The target was a DUF4252 domain-containing protein from Ornithobacterium rhinotracheale, possibly represented by a single domain. Its site spanned helices, strands and loops, with hydrophobic side chains among charged and polar ones. The binder was a nanobody, and both chains were numbered sequentially as shown. All structures and effects on binding described here were predicted, and none was measured.

Target sequence: MKKVFLTLSFLAMSLTFAQVTPEFDKRLKDNQLTFDYPKSFENVPVIENAQMPYDFAIKMPNKDFEVRYRIVQALEGKNITAKDIDAYTLIAASNIGGVNKANRIMTLSSNDVKNEFNADFGSVTITEVKGDFTKNKYKYCYLVTLAKDKVATVYIMYLGNNVQEFRSLMDPIINSLKFK

Starting nanobody: QVQLQESGGGLVQAGGSLRLSCAASGGGLSNFDVAWFRQAPGKAREFAAGILALFDATDYEDSVKGRFTISRDNAKNTMYLQMNSLKPEDTAVYYCAAEGFRLRQKNYSRVMSDYWGKGTQVTVSS

This is the structural model for those sequences.
């Protein structure tokens, strides 16, 4: 009886080993965020990077598609404005890909950011990726930057090798991370 | 307020070529998804070709792939549709369209509602 349960539990743990770390769970809760862990993904280790640190990463097994999440808590007494989000996106893209590697920065509509993420502001770009950021595994980053005033700024980095595939790969998981 | 105006339509023999232009005024196209649609007599308007704002990715309806090429010139605020190897089935009114960027790119360049041109007639004779 217990041996059968242990065998099934081990297989179940092996099949369902895909969950946020305790550290990331705390950062989510401290910043009024939720994360719905997407099916068909698994955790990957965080690679230390001083210029663009991040808190958590997942990838599709057997696919060149990884997602990295960075949460930056809002500073007390500082407001985040619509102009700030495009600047944050440009700075983050420069840290990921180097100066002048980003495509055009596109500001998201207020309705889209509210409806999808319960956020106040959002901005996107695609940039080439510096080799050391991903150990030369990925060529491009689709960067989504979100902010909720007085709460946090979030960077969602979709990493891949084919920009034409980003839409189909992102759509099922685009709001896995969102504000409460 | 963006306004779109097509030009370059006309009558052409099968196997021939035409180049359509869509000039924009009142705002720049570089931050828009842009597309060409067409409506044949008695049929619904259908997508032909498009360019996504982000990264300039192109998309083509299967029946025009390899024959049609969409492009844009942001300095001239104009997009183009080069149509080669034209067939009588390509006879339609051709519309240019522009859509503000959407995070969810469902049928990205294939669903447009913000801005439309008045259309230009293309007629391909046997």
């Amino acid at each position: 009886m217990k041996k059968v349960f242990l065998t099934l539990s081990f297989l179940a743990m092996s099949l369902t080993f895909a969950q946020v770390t305790p550290e990331f769970d705390k950062r989510l809760k401290d910043n009024q965020l939720t994360f719905d862990y997407p099916k068909s993904f698994e955790n990957v280790p965080v690679i230390e990077n001083a210029q663009m640190p991040y808190d958590f990463a997942i990838k599709m097994p057997n696919k060149d598609f990884e997602v990295r999440y960075r949460i930056v808590q809002a500073l007390e007494g500082k407001n985040i404005t619509a102009k700030d989000i495009d600047a944050y996106t440009l700075i983050a893209a420069s840290n990921i890909g180097g100066v002048n590697k980003a495509n055009r920065i596109m500001t998201l509509s207020s309705n889209d950011v509210k409806n999808e993420f319960n956020a106040d502001f959002g901005s996107v770009t695609i940039t080439e990726v510096k080799g050391d950021f991903t150990k030369n595994k990925y060529k491009y980053c689709y960067l989504v930057t979100l902010a909720k005033d007085k709460v946090a700024t979030v960077y969602i980095m979709y990493l891949g090798n084919n920009v034409q595939e980003f839409r189909s790969l992102m759509d099922p998981i685009i709001n896995s991370l969102k504000f409460k | 307020q963006v306004q779109l105006q097509e030009s370059g339509g006309g009558l052409v023999q099968a196997g021939g070529s035409l180049r359509l232009s869509c000039a924009a005024s009142g705002g720049g196209l570089s931050n828009f998804d842009v597309a060409w649609f067409r409506q044949a007599p008695g049929k619904a308007r259908e997508f032909a070709a498009g360019i996504l704002a982000l990264f300039d990715a192109t998309d083509y309806e299967d029946s025009v792939k390899g024959r049609f090429t969409i492009s844009r010139d942001n300095a001239k605020n104009t997009m183009y549709l080069q149509m080669n190897s034209l067939k009588p089935e390509d006879t339609a009114v051709y519309y240019c369209a522009a859509e503000g960027f959407r995070l969810r790119q469902k049928n990205y360049s294939r669903v447009m509602s913000d801005y439309w041109g008045k259309g230009t007639q293309v007629t391909v004779s046997s």

Trial 1 applied p.Ala57Pro + p.Arg104Tyr to the starting nanobody, the initial working design. Ala57 in CDR2 had grazed target Gln164, while binder Arg104 in CDR3 had formed a salt bridge with target Glu116 and a hydrogen bond to the Asp171 backbone. By the model, the variant was less likely to bind. It could not be placed reliably, but lost charge pairing or a proline-constrained CDR2 may have been responsible.

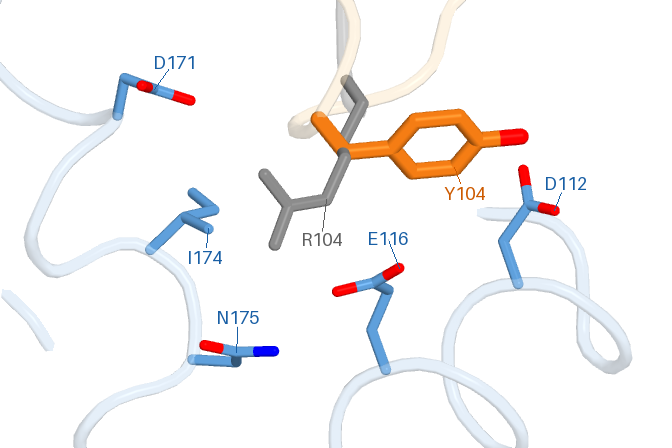
The p.Arg104Tyr site, with the old side chain in gray, the new one in orange, and target residues including Glu116 and Asp171 in blue. Here and below, any dashes link polar atoms that lie close in one sampled model; the discussion ignores those that don't recur across predictions.

Trial 2 introduced p.Ser30Arg + p.Leu54Pro + p.Leu103Lys. Ser30 in CDR1 had brushed target Arg104, Leu54 in CDR2 had rested against target Met106, Val124, Ile126 and Tyr142, and Leu103 in CDR3 against target Leu108, Phe117 and Ile174. The model rated binding far less likely. No dependable pose emerged; a charge among hydrophobic residues was one plausible cause, and distortion by proline another.

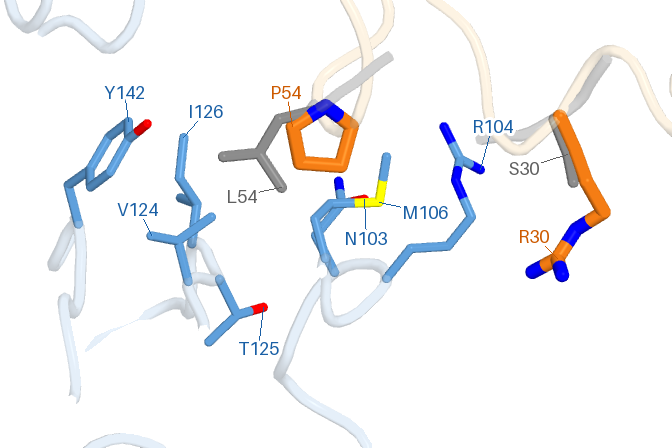
The p.Leu54Pro and p.Ser30Arg mutations, overlaid on the earlier pose near target Arg104, Met106, Ile126 and Tyr142.

Trial 3 combined p.Leu54Ile + p.Phe55Asp + p.Met112Asp. Leu54 had covered the patch around target Ile126, Phe55 had touched target Ile126, Tyr140 and Val163, and Met112 in CDR3 had lacked a stable contact. This variant was more likely to bind, by the model, and became the working design. Ile54 met target Met106, Thr125, Ile126 and Tyr142 and made a backbone hydrogen bond to Asn103. Asp55 touched only target Val163, and binder Asp112 had no persistent partner. Isoleucine probably preserved the hydrophobic fit, although no mutation could be credited individually.

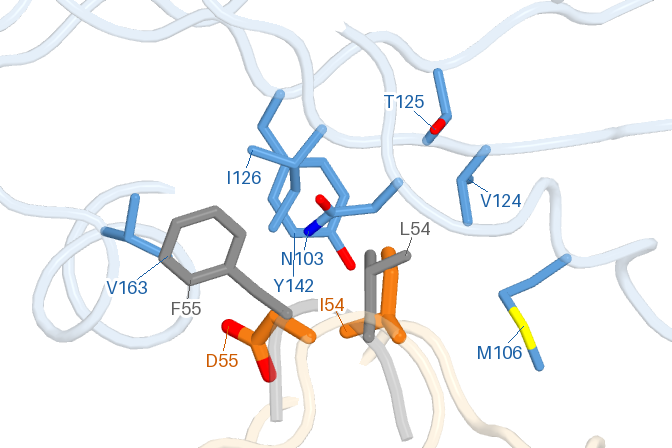
The p.Leu54Ile and p.Phe55Asp mutations beside target Asn103, Met106, Ile126, Tyr142 and Val163.

Trial 4 tested p.Ala53Met + p.Leu103Tyr. Ala53 in CDR2 had lain against target Met106, and Leu103 among target Leu108, Phe117, Tyr142 and Ile174. Binding became far less likely in the model, which offered no trustworthy placement. Both replacements were larger, so either might have crowded a close hydrophobic fit.

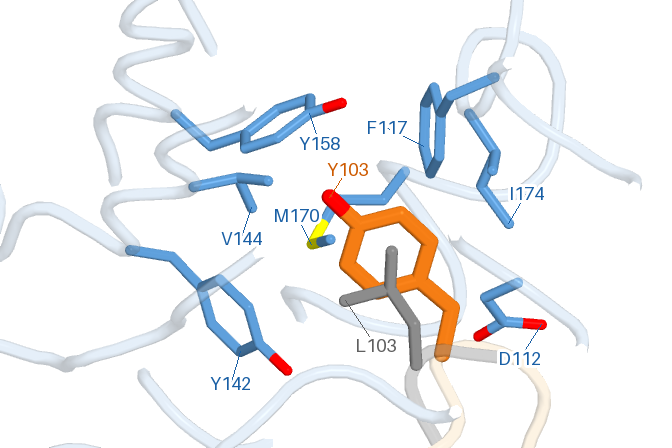
The p.Leu103Tyr mutation among target Phe117, Tyr142, Val144 and Ile174.

Trial 5 made p.Arg102Val + p.Arg104His in CDR3. Arg102 had made a backbone hydrogen bond to target Arg167, and binder Arg104 had paired with target Glu116 and Asp171 while touching Ile174. The model judged this variant far less likely to bind and left its pose uncertain. Histidine, shorter and mostly neutral, probably replaced arginine poorly beside these acids, though valine may also have altered the loop.

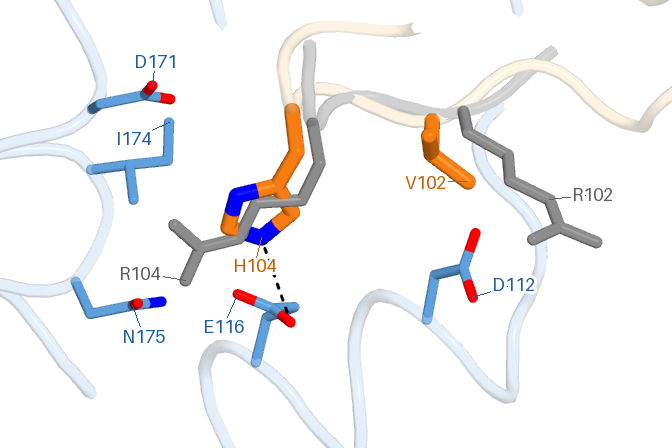
The p.Arg104His and p.Arg102Val mutations with target Glu116, Asp171 and Ile174.

Trial 6 introduced p.Glu99Asp + p.Phe101Pro, also in CDR3. Glu99 had made no lasting contact, whereas Phe101 had covered target Met106, Leu108 and Val124. The pair made binding more likely, by the model, and was carried forward. In a shifted pose, Pro101 kept those hydrophobic partners and formed a main-chain hydrogen bond with target Ser109, to which Asp99 also bonded. Binder Leu52 and Asp55 engaged target Arg167, the latter through a salt bridge, while some contacts disappeared, including the salt bridge from binder Arg104 to target Asp171. Proline may have held the loop in a suitable shape, with the shorter acid well placed for the serine, but their contributions were not separated.

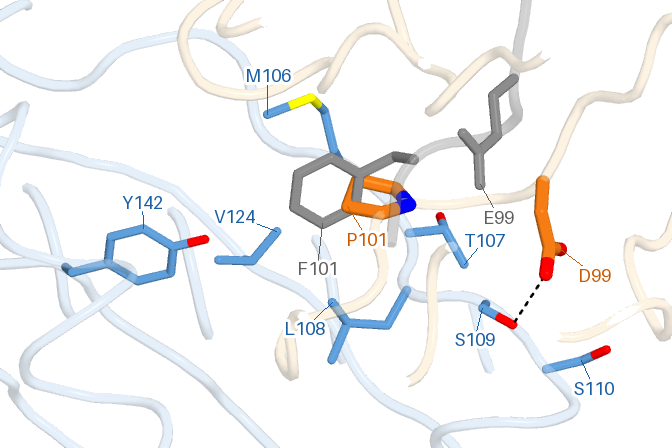
The p.Phe101Pro and p.Glu99Asp mutations beside target Met106, Leu108, Ser109 and Val124.

Trial 7 examined p.Arg104Thr + p.Arg110Pro. Binder Arg104 had paired with target Glu116, touched Ile174, and hydrogen-bonded to Asn175 and the Asp171 backbone. Arg110 in CDR3 had only skimmed target Asp112 and Asn115. The model found the variant less likely to bind. Thr104 bonded to target Asp112 and touched Glu116, Phe117 and Ile174, and Pro110 had no regular partner. These contacts apparently did not replace arginine's reach and charge, though proline could have shared the blame.

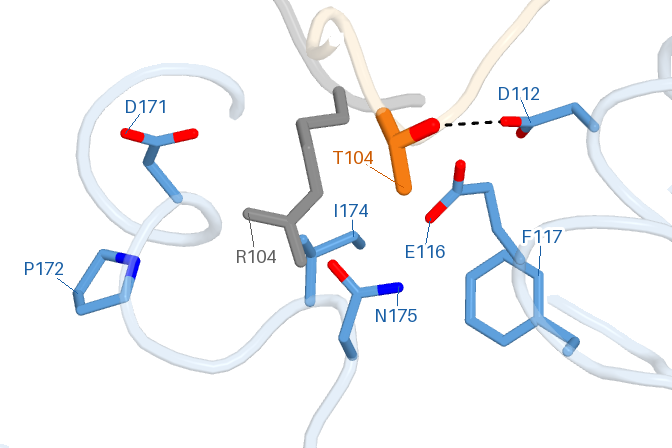
The p.Arg104Thr mutation near target Asp112, Glu116, Phe117 and Asn175.

Trial 8 comprised p.Gly100Asn + p.Pro101Tyr + p.Arg110Leu. Gly100 had lightly touched target Thr107 to Ser109, Pro101 had engaged Ser109 and the Met106 patch, and Arg110 had lain near target Asp112 and Asn115. Predicted binding was less likely. The pose moved, with Tyr101 retaining the patch, reaching target Arg167 and bonding to Tyr142, while Asn100 and Leu110 held no stable contacts. Loss of the main-chain bond to Ser109 may have mattered, as may the approach of binder Arg72 to the like-charged target Arg104.

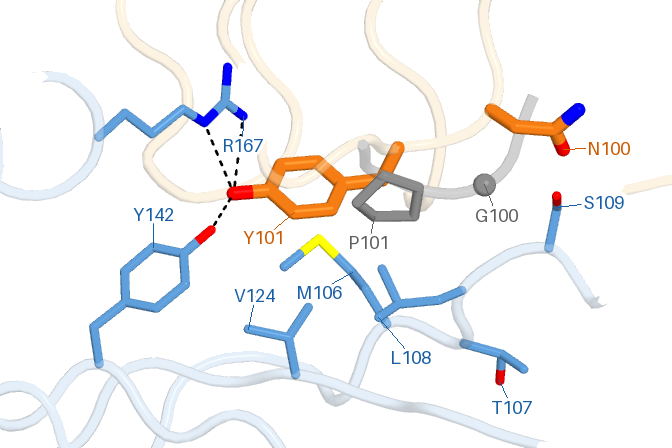
The p.Pro101Tyr and p.Gly100Asn mutations with target Met106, Ser109, Tyr142 and Arg167.

Trial 9 paired p.Ala57Ser + p.Arg104Thr. Ala57 had grazed target Arg167, and binder Arg104 had engaged target Glu116, Asp171, Ile174 and Asn175. By the model, this combination was less likely to bind. Ser57 made no consistent contact, and Thr104 bonded to target Asp112 while touching Glu116 and Phe117. The salt bridges to target Glu116 and, from Asp55, to Arg167 were lost, suggesting poorer charge complementarity.

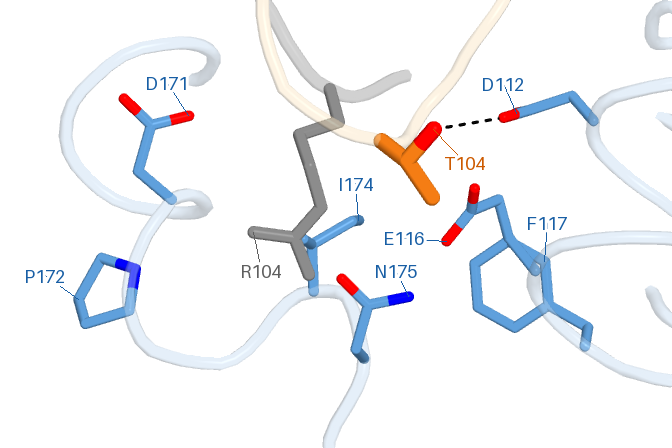
The p.Arg104Thr mutation beside target Asp112, Glu116, Phe117 and Asp171.

Trial 10 changed a single CDR3 residue, p.Val111Ser, where valine had made no sustained target contact. The model considered the variant more likely to bind, and it became the working design. Ser111 also lacked a partner; elsewhere, Arg102 gained contact with target Ser109 and Ile54 lost contact with target Thr125. The benefit belonged to this mutation, but the contacts did not clearly explain it.

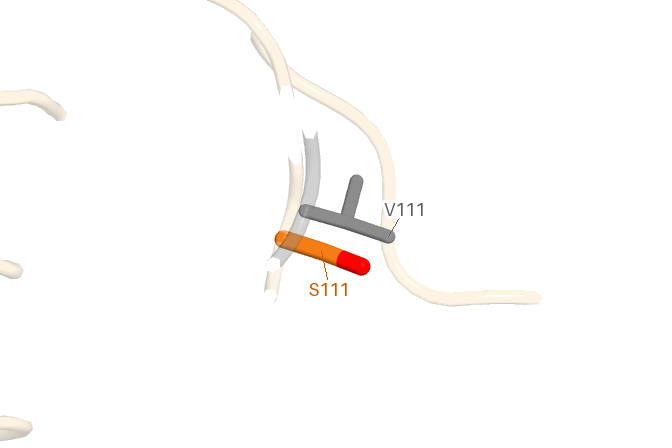
The p.Val111Ser mutation, with no target residue close enough to be drawn.

Trial 11 applied p.Leu29Ile + p.Ala57Ser + p.Arg104Thr. Leu29 in CDR1 had lacked a stable contact, Ala57 had brushed target Arg167, and binder Arg104 had lain against target Glu116 and Ile174 while bonding to Asn175. Binding was far less likely according to the model. Of the new residues, only Thr104 engaged the target, at Asp112, Glu116 and Phe117. Leu52 and the Asp55 salt bridge released target Arg167, and Gln105 lost its backbone bond to target Asp171, so the disturbance seemed to extend beyond the mutated positions.

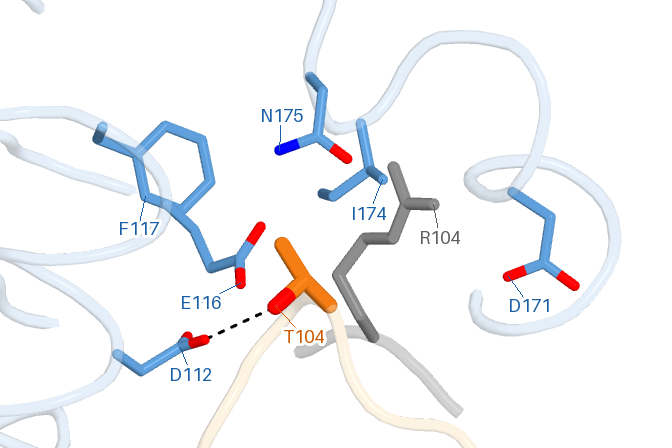
The p.Arg104Thr mutation among target Asp112, Glu116, Phe117 and Ile174.

Trial 12 tested p.Gly28Pro + p.Arg104Thr. Gly28 in CDR1 had no regular partner, whereas binder Arg104 had contacted target Glu116, Ile174 and Asn175. The result was a design less likely to bind, by the model. Pro28 remained unengaged, and Thr104 kept only Ile174. Threonine's shorter reach offered a likely reason, although the lost hydrogen bond from Asn31 to target Arg104 suggested a cost in CDR1 too.

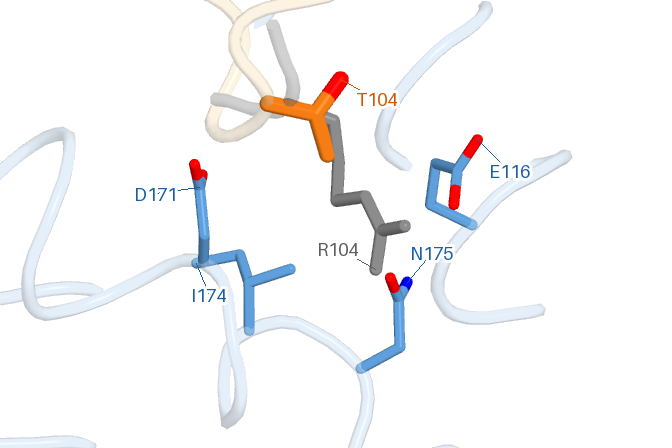
The p.Arg104Thr mutation with target Glu116, Asp171, Ile174 and Asn175.

Trial 13 repeated p.Ala57Ser + p.Arg104Thr, now with Ser111 present. Ala57 had skimmed target Arg167, and binder Arg104 had reached target Glu116, Ile174 and Asn175. Against this working design, the model rated binding far less likely. Ser57 found no lasting partner, Thr104 touched only Ile174, and the Asp55 salt bridge and Gln105 backbone bond were again lost. Every variant containing Thr104 had fared worse, which implicated the loss of arginine, although that mutation was never tested alone.

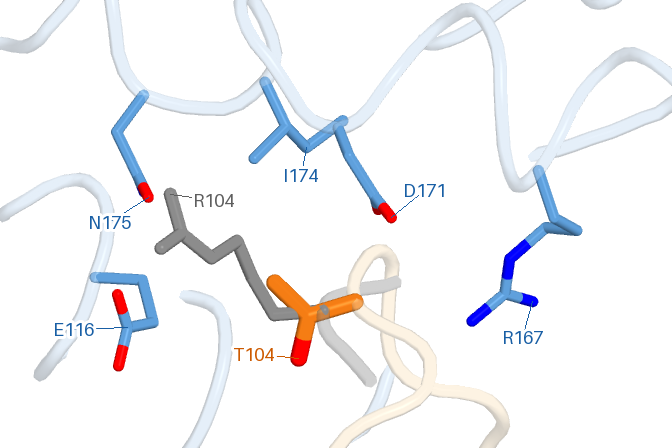
The p.Arg104Thr mutation near target Glu116, Arg167, Ile174 and Asn175.

Trial 14 introduced p.Leu52Glu + p.Leu103Glu. Leu52 in CDR2 had leaned on target Arg167, and Leu103 had nestled among target Leu108, Phe117, Val144 and Ile174. The variant was far less likely to bind, by the model, and had no reliable pose. Glu52 might in principle have paired with the arginine, but burying Glu103 among hydrophobic residues was probably costly.

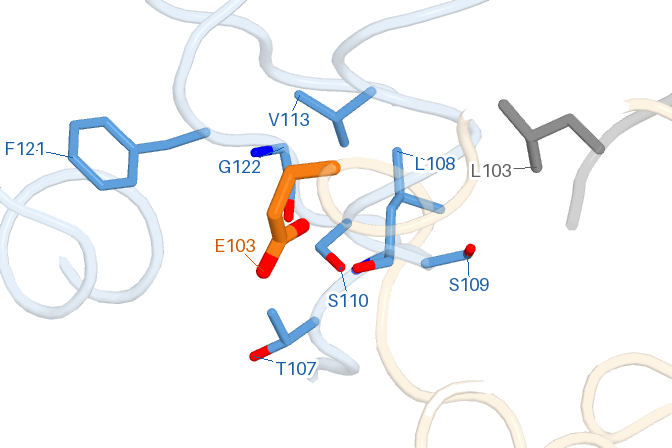
The p.Leu103Glu mutation, overlaid on the earlier pose near target Leu108, Val113 and Phe121.

Trial 15 made p.Arg102Leu + p.Leu103Ile. Arg102 had rested against target Ser109 and Asp112, and Leu103 against target Leu108, Phe117, Val144 and Ile174. The model put binding as far less likely and could not settle on a pose. Isoleucine's branching near the backbone may have fitted poorly, or removing a positive charge beside target Asp112 may have done the harm.

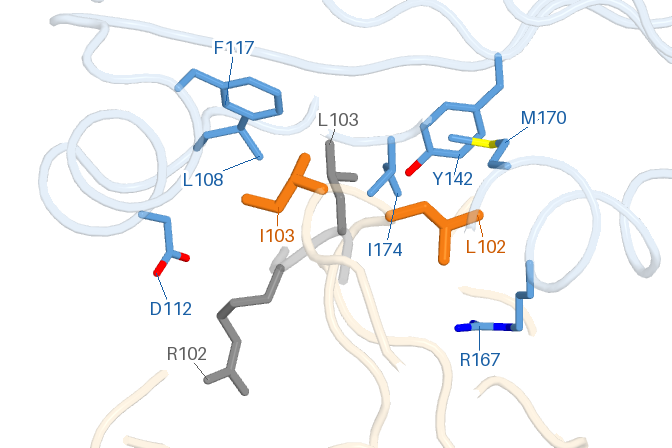
The p.Leu103Ile and p.Arg102Leu mutations beside target Leu108, Asp112, Phe117 and Ile174.

The best design overall came from trial 10 and carried p.Leu54Ile + p.Phe55Asp + p.Glu99Asp + p.Phe101Pro + p.Val111Ser + p.Met112Asp. By the model, it was far more likely to bind than the starting nanobody, with moderate confidence in its interface.

Final nanobody: QVQLQESGGGLVQAGGSLRLSCAASGGGLSNFDVAWFRQAPGKAREFAAGILAIDDATDYEDSVKGRFTISRDNAKNTMYLQMNSLKPEDTAVYYCAADGPRLRQKNYSRSDSDYWGKGTQVTVSS

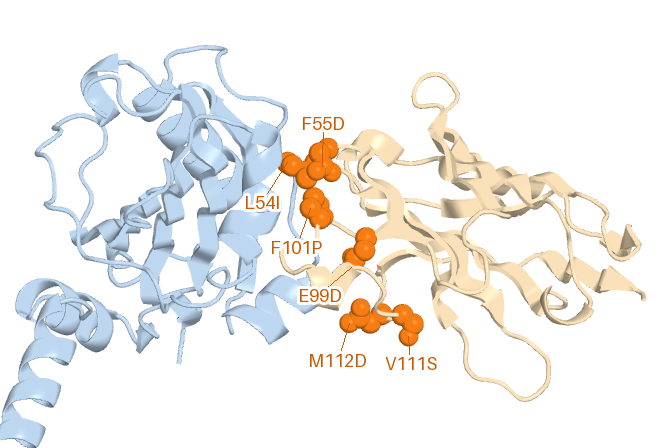
The whole final complex, with the target in pale blue, the binder in pale orange, and side chains differing from the start as orange spheres.

Taken together, the predictions favored a closely fitted hydrophobic center: binder Ile54 against target Met106, Ile126 and Tyr142, Pro101 against target Met106, Leu108 and Val124, and Leu103 among target Leu108, Phe117, Val144 and Ile174. Around it, they favored short acids at binder positions 55 and 99, facing target Arg167 and Ser109 respectively, and long, positive arginines at 102 and 104, facing target Asp112 and the Glu116 and Asn175 region. Small, polar serine was preferred to valine at binder position 111, the only preference isolated by a single mutation. The predictions disfavored variants that placed a charged, aromatic or beta-branched residue at binder position 103, replaced binder Arg104 with threonine, histidine or tyrosine, made position 102 hydrophobic, or put proline at 54 or 57 in CDR2.